Student: The target is a DUF3558 domain-containing protein from Amycolatopsis albispora, possibly just one domain of it. Its sequence is MRDISACELLDMALAGKNFPAGEDSDIGSENGCITNKYGMAAALDLDDRQGLADARPDPTKTYEGDINGRPILQVRENDGSSGMCKIFLEVAAKSRAIVSVTLGTKGTTDQACDEAGSVAQAIEPHLPSAVGN

The starting minibinder has 72 residues: SEEERQEQIDLVEDVIKFAKFSQNVKVKLRYIKNNRERFIPFVREELSKLDKNSTIEDIVSLGEEIVKELSN

Where is the site?

Tutor: It covers target strands around I34 to K37, M40 to A43 and S100 to L103, plus loops carrying E23, Y38 and T105. The binder meets it with its first two helices. Every structure and binding effect we discuss is computed, not measured.

Student: What does R38E do to the starting design?

Tutor: Predicted binding is greatly reduced. The binder's R38, in helix 2, lies against the target's Y38, and with glutamate the model cannot place the binder confidently. A long, positive side chain plausibly suits that aromatic ring better than a shorter, negative one.

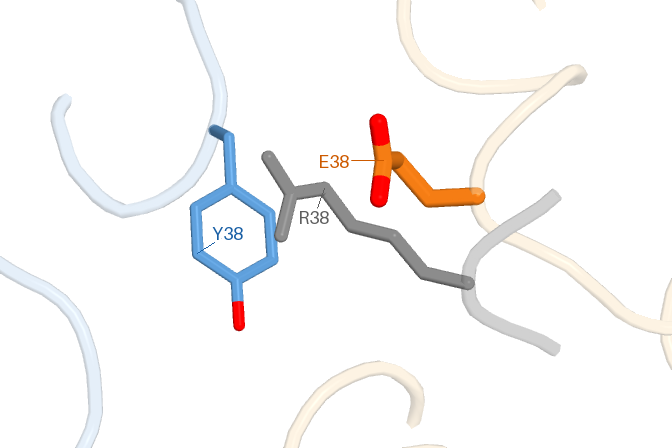
R38E beside target Y38, with the old side chain gray, the new one orange and target residues blue. The close-ups each come from a single predicted structure, whose polar contacts are dashed; the description keeps to bonds found in a majority of the models.

Student: What about F18V?

Tutor: It is predicted to be strongly deleterious. The binder's F18, in helix 1, rests on target G39 to A41 and T102 to G104. Valine yields no reliable complex, perhaps because it is too small to cover that patch.

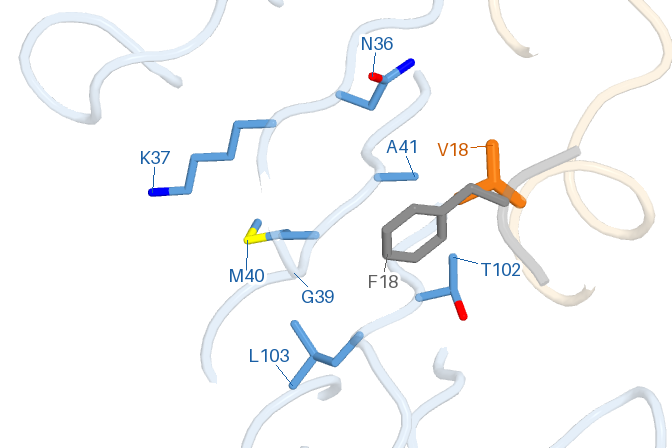
F18V with target residues including M40, A41 and T102.

Student: And I40G?

Tutor: Predicted binding is improved, and this mutant becomes the running best. Position 40 lies in a binder loop, and neither residue keeps steady contact with the target, so contacts don't explain the gain. Glycine may let the loop bend more comfortably.

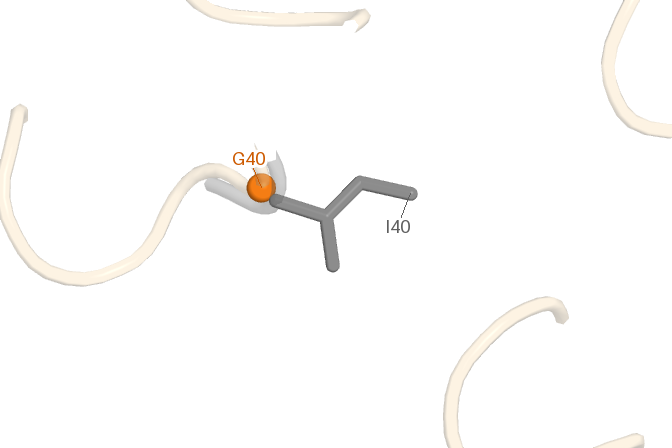
I40G, with no target residue near enough to be drawn.

Student: With G40 in place, how does E13K fare?

Tutor: It is predicted to be neutral and is not kept. Either side chain, from helix 1, leans on target T105, so charge seems unimportant here. Binder S22 loses its contact with target I34, and binder K28 its hydrogen bond to target N36, at no apparent net cost.

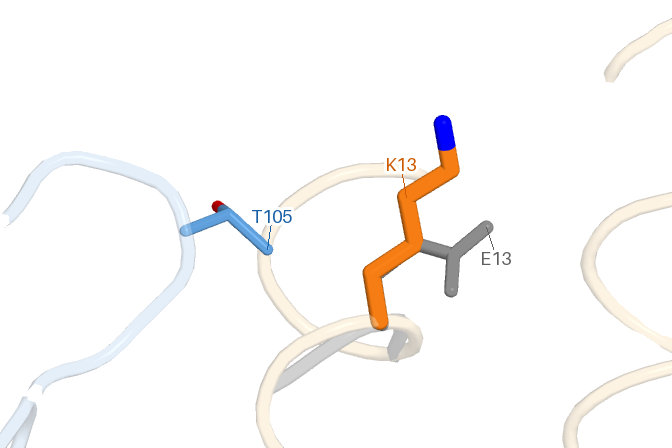
E13K beside target T105.

Student: What happens with F18S?

Tutor: This mutant is expected to be a far weaker binder. In the running best, F18 covers its earlier patch and also reaches target N36. With small, polar serine, no dependable arrangement emerges, presumably because the broad nonpolar contact is gone.

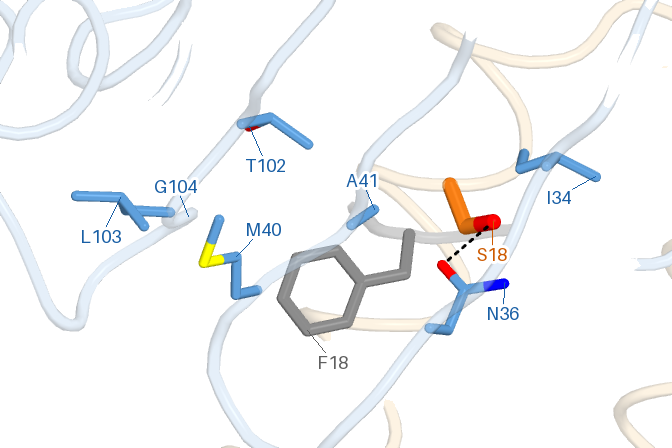
F18S with target residues including N36, M40 and L103.

Student: And R38E, now on the running best?

Tutor: It is again predicted to impair binding severely. Arginine still lies on target Y38, and glutamate leaves the binder's placement uncertain. The preference holds with either residue at binder position 40.

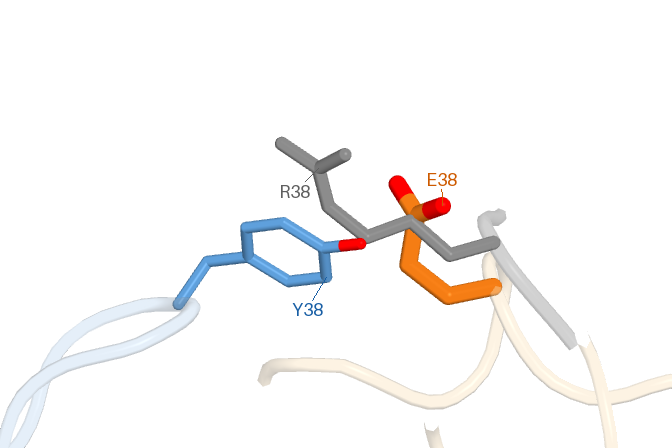
R38E next to target Y38.

Student: How about Y31T?

Tutor: By the model, it is much less likely to bind. The binder's Y31, in helix 2, spreads over target N36, K37 and Y38. Threonine gives no trustworthy complex, and probably cannot span that stretch.

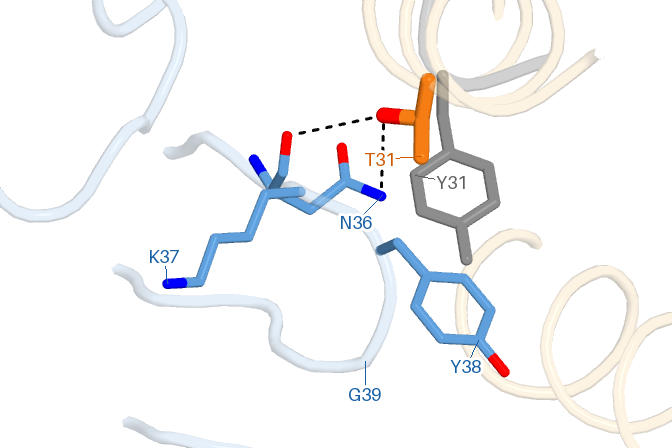
Y31T with target N36, K37, Y38 and G39.

Student: What does S22A do?

Tutor: Predicted binding is sharply reduced. The binder's S22, in helix 1, sits against target I34. Alanine only grazes it, while binder V27 gains contact with it. These small shifts hardly explain so large a loss. The hydroxyl might help shape the end of the helix, but that is a guess.

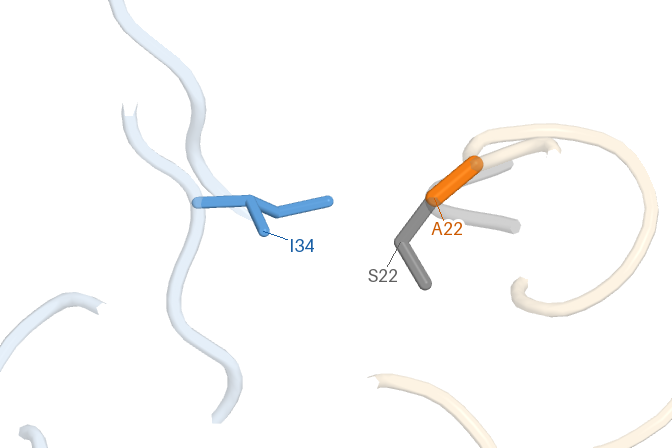
S22A beside target I34.

Student: And F18Y?

Tutor: It is predicted to be highly deleterious. Tyrosine keeps the ring and adds just a hydroxyl, yet the model finds no convincing fit. Together with valine and serine, this suggests that the patch around target M40 and T102 needs a large nonpolar group and cannot accommodate a polar tip.

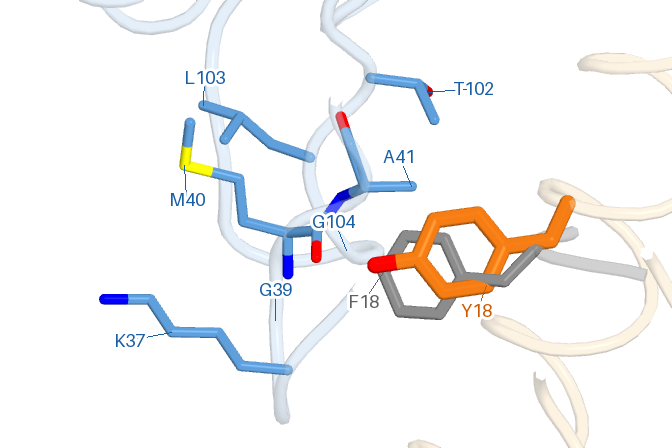
F18Y with target residues including M40, T102 and L103.

Student: What comes of R30Y?

Tutor: Expect a much weaker binder. From helix 2, the binder's R30 touches target P20, hydrogen bonds to the backbone of A21 and forms a salt bridge with E23. With tyrosine, the complex is poorly defined, likely because an uncharged ring cannot replace that polar network.

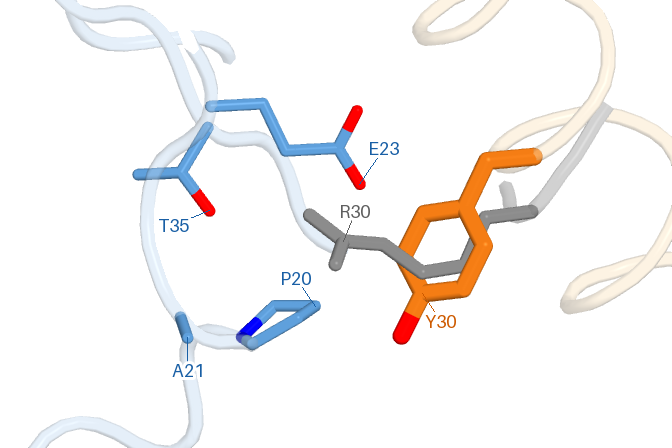
R30Y with target P20, A21, E23 and T35.

Student: How does Y31L fare?

Tutor: It is predicted to impair binding greatly. As with threonine, the model cannot settle on a placement. Hydrophobicity alone seems insufficient along target N36 to Y38, so tyrosine's flat ring, its hydroxyl or both may matter.

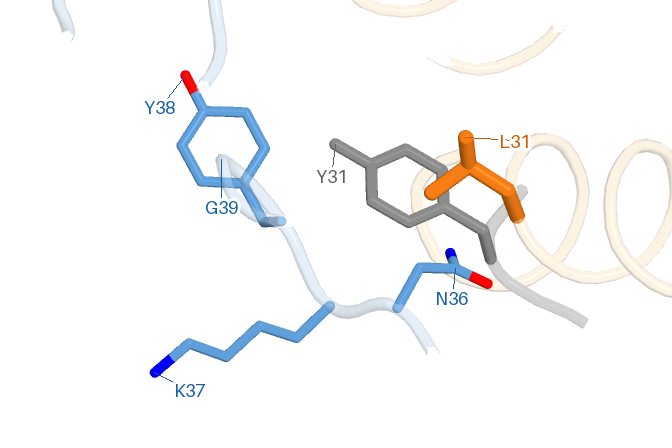
Y31L against target N36 to G39.

Student: And K28M?

Tutor: Predicted binding is greatly improved, so this becomes the running best, with G40 retained. The binder's K28, in helix 2, hydrogen bonds to target N36, whereas methionine scarcely brushes it. Binder K17 also loses contact with target T102, and binder N24 its hydrogen bond to the target's D24 backbone. These losses don't explain a gain. Possibly an uncharged side chain is easier to shield from water here, or steadies the helices.

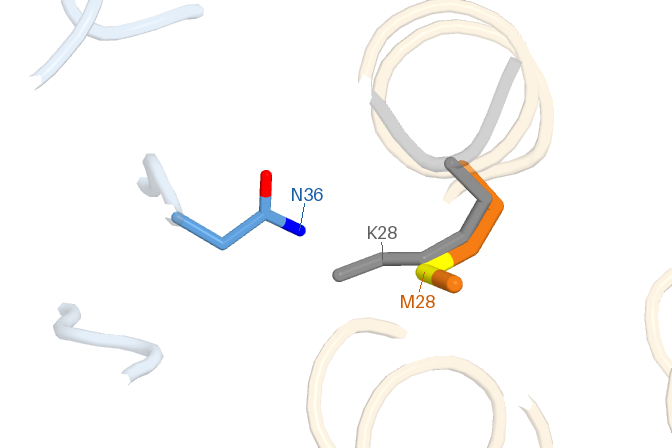
K28M beside target N36.

Student: Building on that, what does D10N do?

Tutor: Predicted binding is unchanged, and D10 stays. Both residues, in binder helix 1, only skim target T105 and K106, which may be why removing the charge matters little.

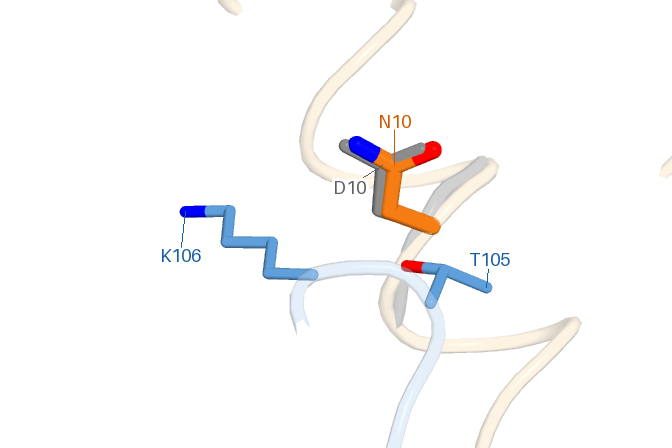
D10N near target T105 and K106.

Student: What about L11M?

Tutor: It is predicted to be neutral, so L11 remains. Either nonpolar side chain reaches from helix 1 to target Y38. Binder N35 also gains contact with that ring, without evident benefit.

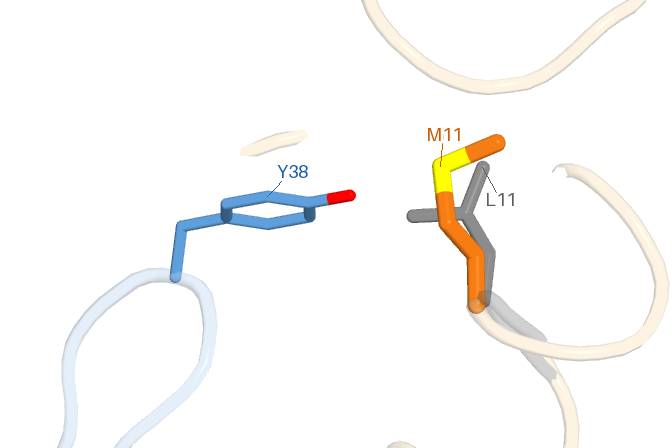
L11M beside target Y38.

Student: And D14L?

Tutor: The model makes it less likely to bind. The binder's D14, in helix 1, touches target G104 and hydrogen bonds to both the backbone and side chain of T105. Leucine cannot make those bonds and rests on target Y38 instead, while binder F18 loses contact with target L103 and G104. A polar anchor probably holds the helix against this loop.

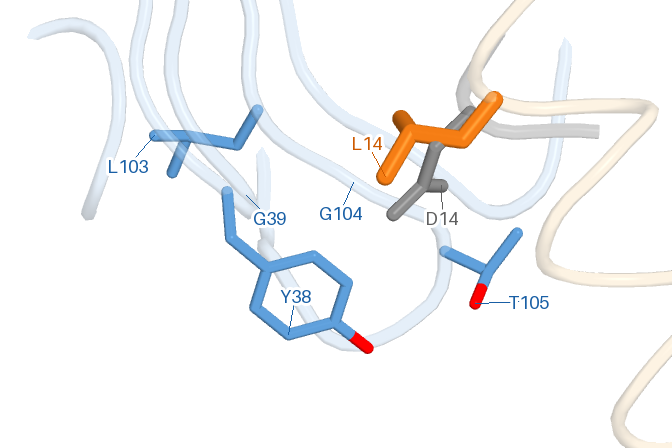
D14L with target residues including Y38, G104 and T105.

Student: What does D14Q do?

Tutor: Predicted binding is essentially unchanged, and D14 is retained. Glutamine preserves the contacts with target G104 and T105 and adds a hydrogen bond to the L103 backbone. Binder K17 trades its backbone bonds to target S82 and L103 for contact with G104 and T105, and binder F18 swaps target G39 for N36. Alongside leucine, this suggests that hydrogen bonding matters more than charge here.

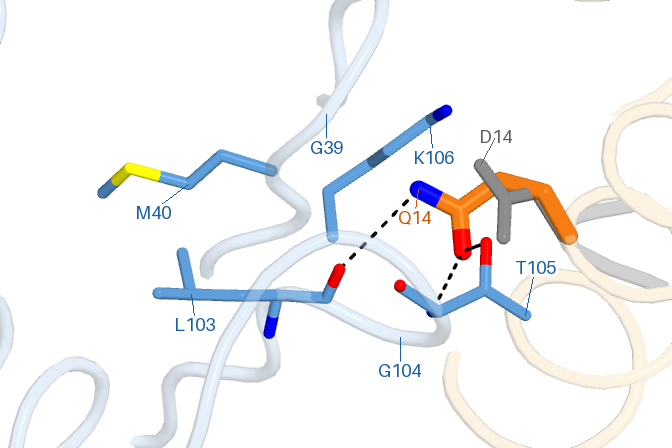
D14Q with target residues including L103, G104 and T105.

Student: Which design is best overall?

Tutor: The one carrying I40G and K28M. It is expected to be a far stronger binder than the start, and its interface is confidently modelled. Its sequence is SEEERQEQIDLVEDVIKFAKFSQNVKVMLRYIKNNRERFGPFVREELSKLDKNSTIEDIVSLGEEIVKELSN

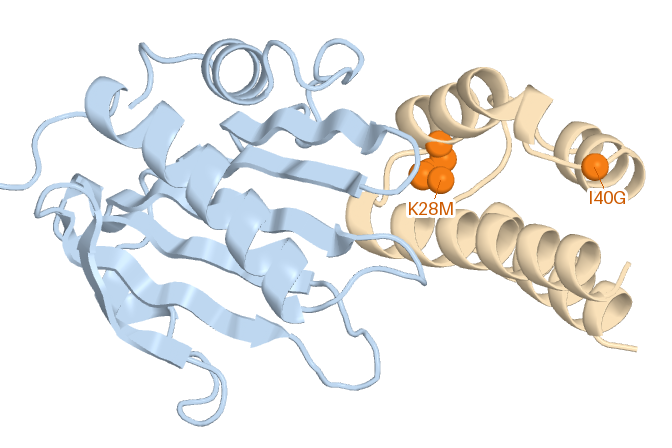
The whole final complex, with the target pale blue, the binder pale orange and the changed side chains as orange spheres.

Student: So what does this target want from a binder?

Tutor: On helix 1, the predictions favor phenylalanine at 18, serine at 22 beside target I34, and a hydrogen-bonding side chain at 14 for target T105. Binder F21 also lies across the target's strands, though no mutant tests it. Leucine or methionine serves at 11, while 10 and 13 tolerate the changes of charge tried.

On helix 2, they favor arginine at 30 for target E23, tyrosine at 31 along target N36 to Y38, and arginine at 38 against target Y38. They also favor methionine at 28 and glycine in the loop at 40, despite little or no target contact.

By the model, avoid smaller or hydroxyl-bearing residues at 18, leucine at 14, alanine at 22, tyrosine at 30, threonine or leucine at 31, and glutamate at 38.